# Substitutions in a minibinder against lumazine synthase

A lone tryptophan on a helix of 6,7-dimethyl-8-ribityllumazine synthase marks the site considered here, which extends across neighboring strands to a cluster of charged residues. All structures and binding outcomes described below are computed, not measured.

Target sequence: MSKAGAPTLSVDGTGLRVAVVAASRHTTVMDGLLDGARRALAEAHVEDVREVRVPGSFELPVAAARLAREGYDAVVALGVVIRGGTPHFDYVCQAATWGLTQASVETGVPVGFGVLTCDDEQQALDRAGLPGSAEDKGHEAATAAVATVLALR

Starting binder, 71 residues: SNGPHLDFFEFLYLEIYRSIPEENKELLREAYNEFLDDAREKAKEKGRPLEFDEYASLFIAAMVAFRARMR

Binder helix 1 lies against target Q94, T97 and W98. Helix 3 runs from target T117 past F113 and T101 to G108, and the loop preceding it faces target R127 and E135. Each mutant is made from the best design so far and compared with it.

## 1. E15Q+S19K

Predicted binding is improved. In helix 1, binder E15 packs against target W98, whereas Q15 only grazes it. K19 just reaches target Q102, where serine has no stable contact. These light contacts do not explain the gain, although the more positive net charge may contribute. Both substitutions are carried forward.

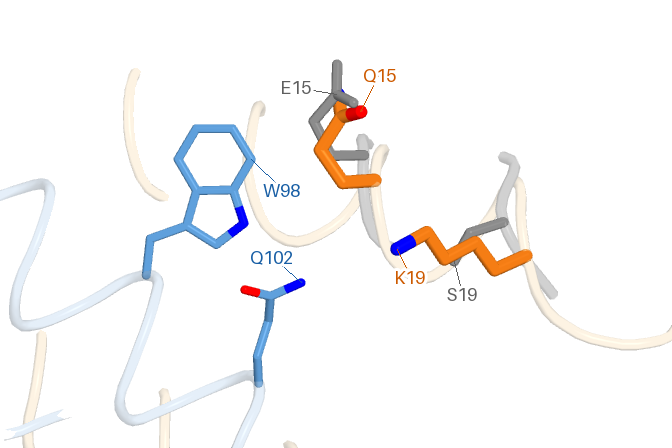
E15Q+S19K beside target W98 and Q102, with old side chains in gray, new ones in orange and target residues in blue. Only one of the repeated predictions is pictured each time, with dashes for its possible hydrogen bonds; some don't hold up in repeat predictions, and the text doesn't count them.

## 2. A61T

This substitution is expected to enhance affinity and is retained. In helix 3, alanine makes no lasting target contact, while the larger threonine brushes target T148. Nearby, binder I60 shifts from target F113 to S104, and binder V64 leaves target L152. The benefit may come from this repacking as much as from the threonine's own contact.

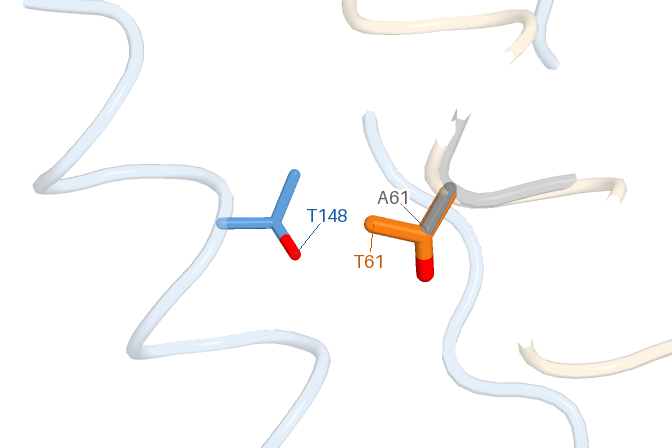
A61T beside target T148.

## 3. F8A+E51Y

Predicted binding is essentially unchanged, and the pair is not kept. In helix 1, A8 retains target Q94 but loses T97, and binder F11 comes off target W98. In the loop, Y51 still packs against target R127 but trades the glutamate's salt bridge for packing and a hydrogen bond with target Q123. Binder D53 now pairs with R127. Gains around the loop may offset losses along helix 1.

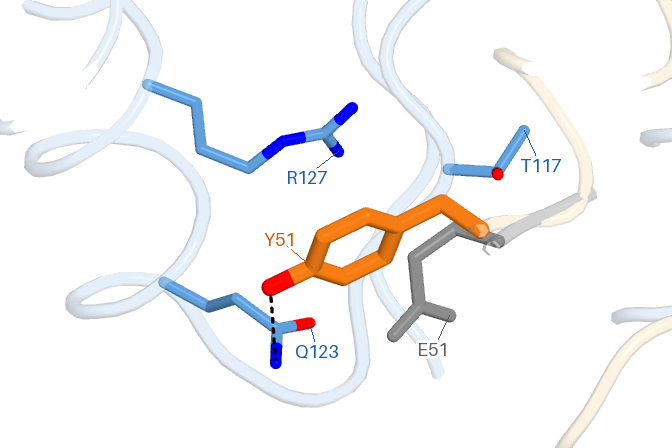
E51Y with target T117, Q123 and R127.

## 4. F11H+A65D

The calculation disfavors this mutant. Binder F11 packs against target W98, which the smaller, more polar histidine hardly reaches. In helix 3, D65 presses against target L152, which alanine only skims. Weaker aromatic packing and a carboxylate beside a hydrophobic side chain are both plausible costs, and their effects cannot be separated here.

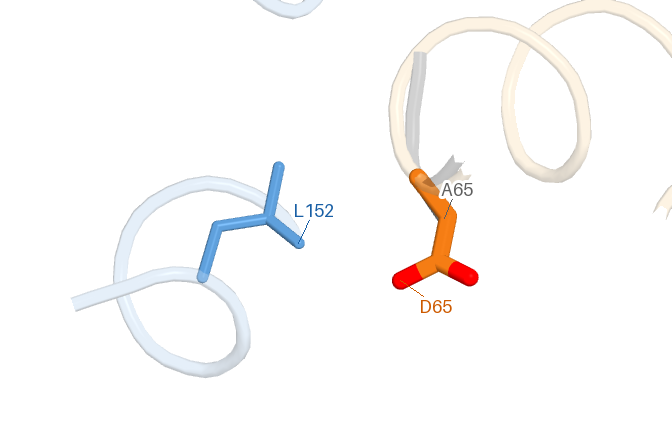
A65D beside target L152.

## 5. Q15M+D53S

Predicted binding is reduced. Binder M15, like Q15, only grazes target W98. Near the start of helix 3, S53 keeps the aspartate's backbone hydrogen bond to target T117 and its contact with F113, but loses the other hydrogen bond to T117 and the packing against L116 and T117. Serine is probably too short to replace aspartate along this strand, although an effect of M15 is not excluded.

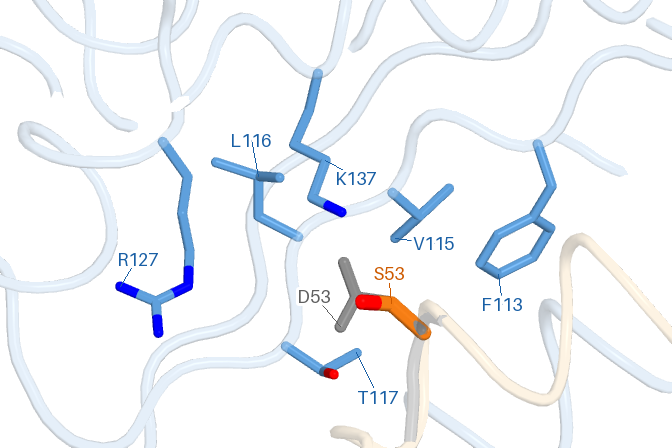
D53S with target F113, V115, L116, T117, R127 and K137.

## 6. V64I

Isoleucine here is expected to reduce affinity. Binder V64, in helix 3, rests on the target loop at G108 and P110. I64 also reaches target V109 and L152, while binder I60 moves from target S104 back to F113. The added bulk may disturb the seating of the helix, so broader contact need not mean a better fit.

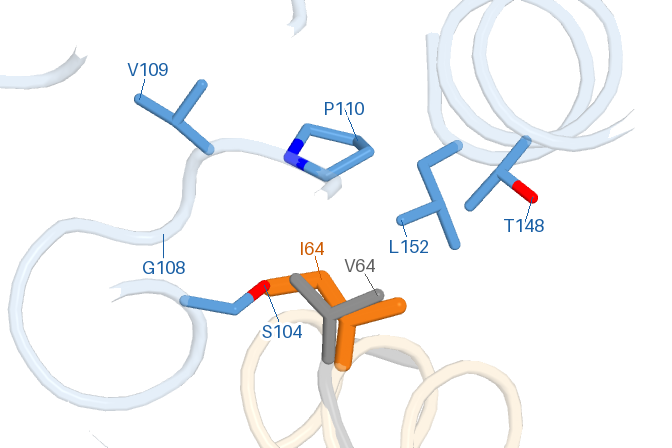
V64I with target S104, G108, V109, P110, T148 and L152.

## 7. F52M+F59Y

This pair is strongly disfavored by the calculation. In helix 3, the F52 ring spans target C93, Q94 and T97 on the helix and T117 on a strand, whereas methionine keeps only C93 and Q94. Binder D53 also stops packing against T117. Y59 meets target T101 just as F59 does. Loss of the bridging ring is the likelier cause, though the tyrosine hydroxyl may carry its own cost.

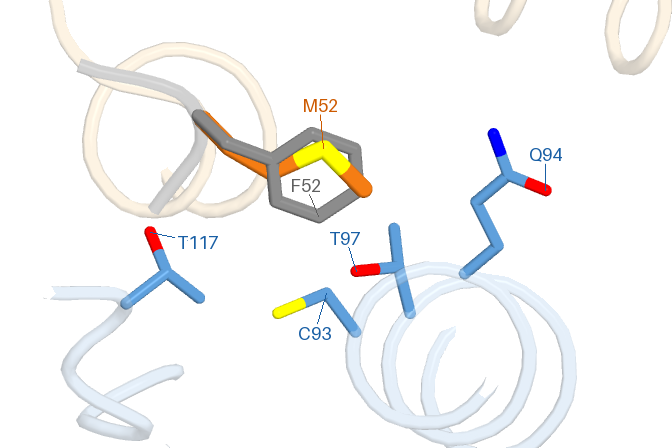
F52M with target C93, Q94, T97 and T117.

## 8. F9L+L12W

Predicted binding is greatly reduced. In helix 1, L9 retains little of the phenylalanine's contact with target T97. W12 lies against target W98 as leucine does, but binder F11 loses W98 and binder F52 loses target Q94. The bulky indole may displace its neighbors while the smaller residue at position 9 leaves a gap.

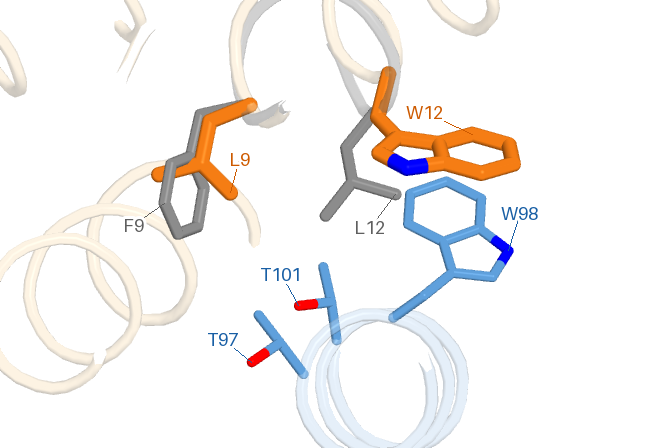
F9L+L12W with target T97, W98 and T101.

## 9. I16L+V64F

Together these substitutions are expected to hurt binding. In helix 1, L16 gives up the isoleucine's faint contact with target T101. F64 extends beyond target G108 and P110 to V109, T148 and L152, and binder I60 again loses target S104. The resemblance to V64I suggests that position 64 has little room for a larger side chain.

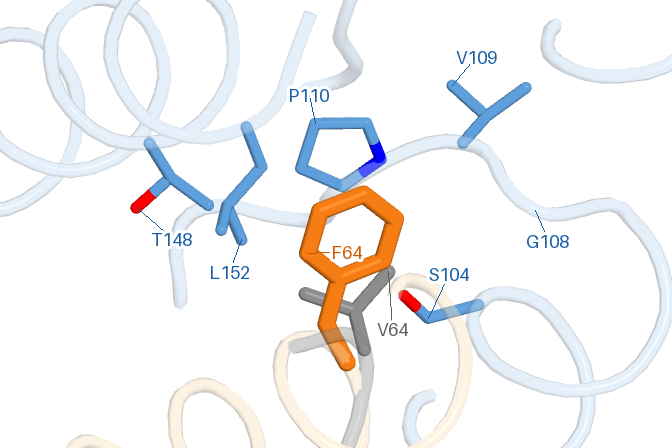
V64F with target S104, G108, V109, P110, T148 and L152.

## 10. V64A+R67D

A large reduction in affinity is expected. Binder A64 no longer packs against target G108 and P110, and only skims S104, T148 and L152. Binder R67 lies along target V105 and G108 and hydrogen bonds to the V105 backbone, whereas the short aspartate cannot donate that bond and scarcely reaches either residue. Both substitutions probably loosen this end of helix 3.

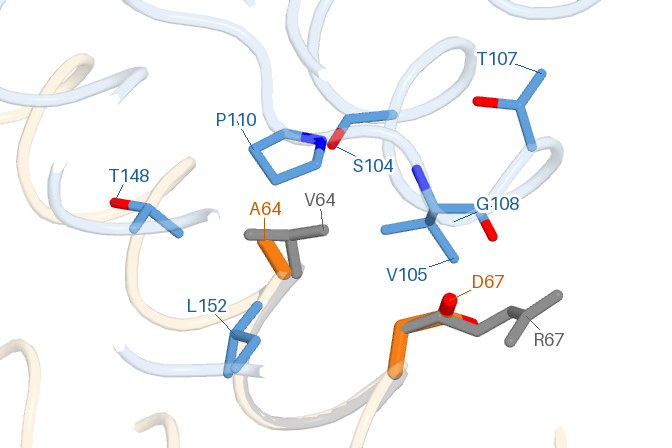
V64A+R67D with target S104, V105, T107, G108, P110, T148 and L152.

## 11. E23R+E51M

The calculation favors this mutant, and both substitutions are carried forward. Binder position 23, in helix 2, has no stable target contact before or after. M51 gives up the glutamate's salt bridge but packs against target C118 and Q123 as well as R127, and binder D53 forms a salt bridge with R127 instead. A flexible nonpolar side chain may suit this patch when D53 balances the charge. A longer-range electrostatic contribution from R23 is also possible.

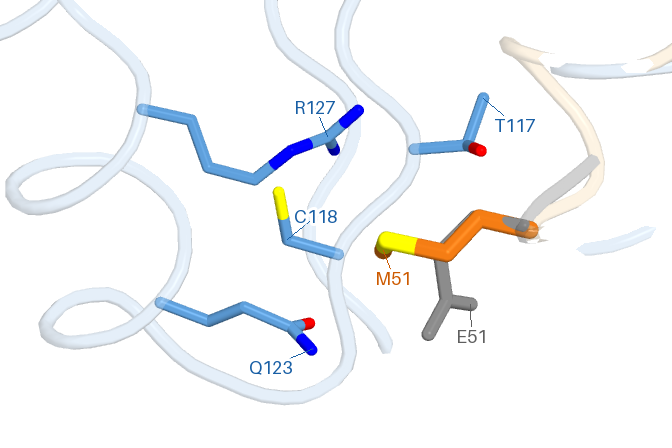
E51M with target T117, C118, Q123 and R127.

## 12. I60F

This single substitution sharply reduces predicted binding. In the middle of helix 3, I60 fits among target L100, T101, S104 and V111. Phenylalanine exchanges S104 for F113, while binder D53 loses target F113 and binder M51 loses target C118. The rigid ring appears to be a poor shape for this groove, with effects that spread along the interface.

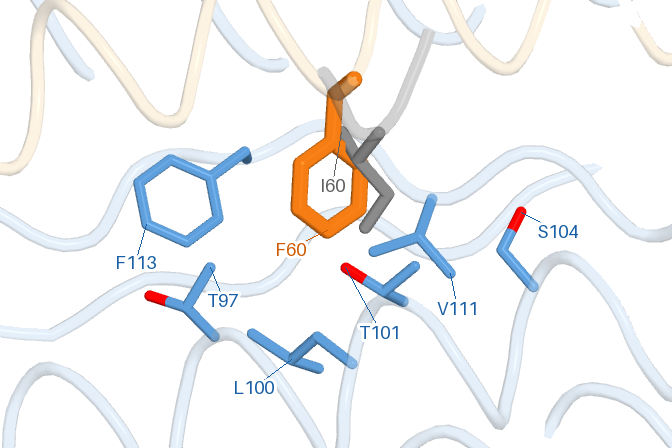
I60F with target T97, L100, T101, S104, V111 and F113.

## 13. A65I

Predicted binding stays about the same, so alanine remains. Isoleucine turns a glancing contact with target L152 into real packing, with no other contact changes. Aspartate also packs there in mutant 4, which suggests that simply reaching L152 from this position offers little.

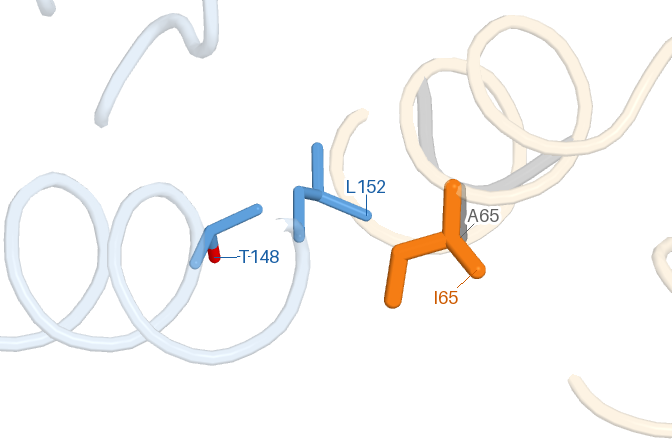
A65I with target T148 and L152.

## 14. I20V+S57A

The calculation shows no clear preference, and neither substitution is kept. Binder position 20 lies in a loop and has no stable target contact with either side chain. In helix 3, both serine and alanine at position 57 only brush target F113, so the hydroxyl appears dispensable.

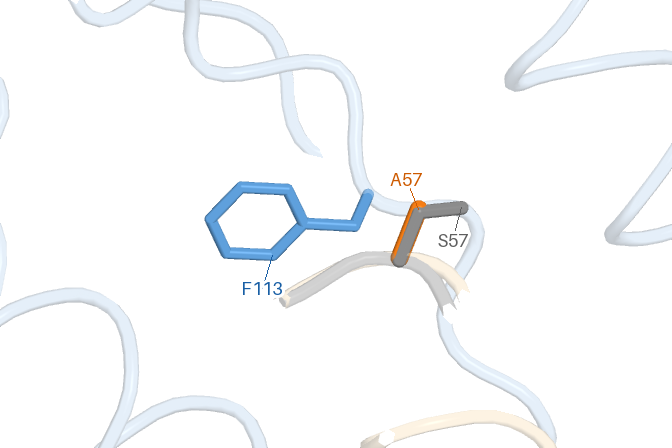
S57A beside target F113.

## 15. E10K+S57A

Predicted binding is again unchanged, and the best design so far stands. Neither E10 nor K10 in helix 1 engages the target, and A57 keeps the serine's light contact with target F113. The neutral result of this charge reversal argues against a general benefit from making the binder more positive.

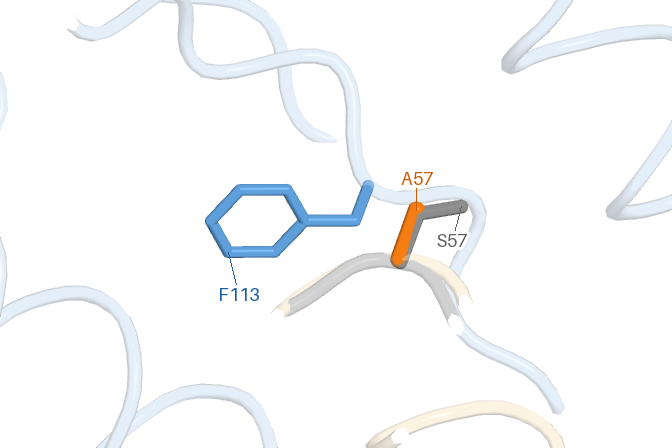
S57A and the nearby target F113.

## 16. F52V+R67K

This pair is expected to reduce affinity. Binder V52 keeps target T117 but loses C93, Q94 and T97, so valine, like methionine, fails to span helix and strand. K67 preserves the arginine's packing against target V105 and G108 but not its hydrogen bond to the backbone. Either loss could account for the result, and a new salt bridge between binder E54 and target R127 apparently does not compensate.

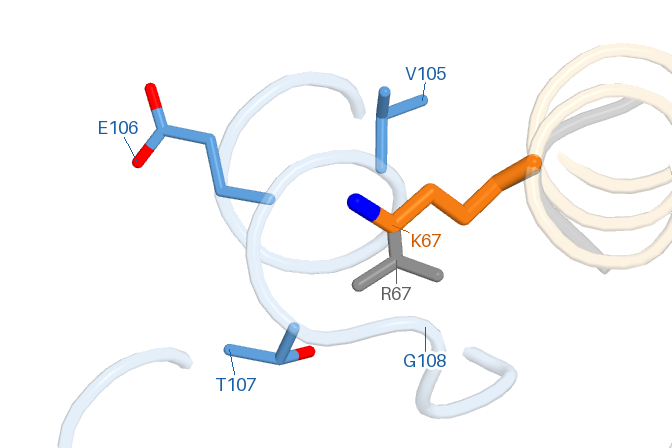
R67K with target V105, E106, T107 and G108.

## 17. A31G

Glycine is expected neither to help nor to hurt, and it is not adopted. Binder position 31, in helix 2, makes no stable target contact in either form. Binder M51 loses target C118, which suggests that this particular contact is not essential.

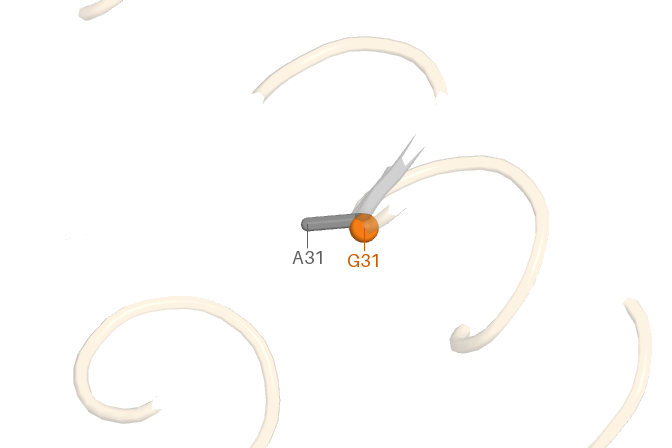
A31G, with no target residue close enough to be drawn.

## 18. D7N+F66A

Predicted binding is effectively unchanged, and the pair is not carried forward. Binder positions 7 and 66, in helices 1 and 3, lack stable target contacts before and after. Binder I16 gains packing against target V105 while binder M63 loses target T101, changes that may be minor or may cancel.

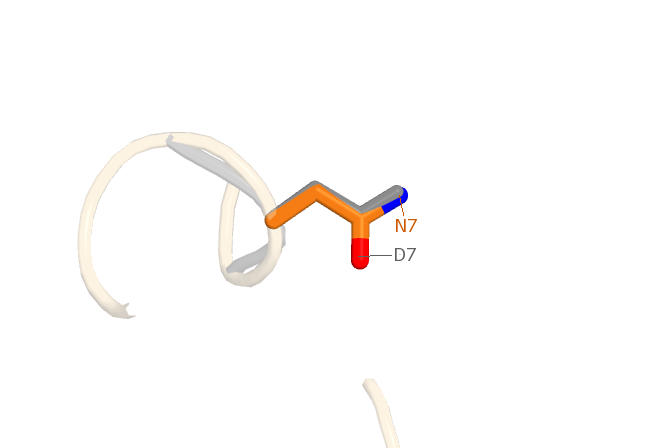
D7N, with no target residue near enough to be shown.

## The final design and what the target asks of a binder

The best design overall carries E15Q+S19K+E23R+E51M+A61T. Its predicted binding is greatly improved over the start, and its interface is modelled with confidence.

Final sequence: SNGPHLDFFEFLYLQIYRKIPERNKELLREAYNEFLDDAREKAKEKGRPLMFDEYASLFITAMVAFRARMR

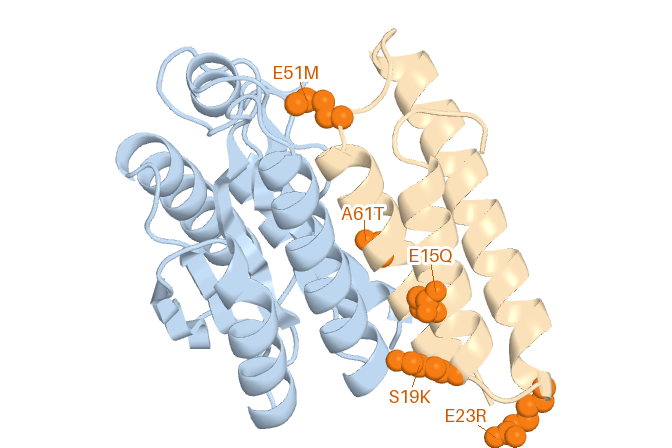
The final complex, with the target in pale blue, the binder in pale orange and side chains that differ from the start as orange spheres.

The predictions favor an interface carried by helix 3, with closely matched side chains. At binder position 52, a phenylalanine bridges the target helix and T117. At 53, an aspartate hydrogen bonds to target T117 and pairs with R127. Isoleucine at 60 fits between target L100, T101, S104 and V111, valine at 64 rests on target G108 and P110, and arginine at 67 reaches the target V105 backbone. The preferences at 60 and 64 are supported by single substitutions, while the others are inferred from pairs.

Around this core, the predictions favor keeping binder F9, F11 and L12 as a hydrophobic face against target T97 and W98, with threonine at 61. Methionine at 51 is favored in combination with R23, as is Q15 with K19. The calculations disfavor extra bulk at 60 or 64, and also the mutants that place tryptophan at 12 or aspartate at 65, remove the ring at 52, or shorten the hydrogen-bonding side chains at 53 and 67. Preserving the fit of helix 3 appears to matter more for predicted binding than reaching additional target residues.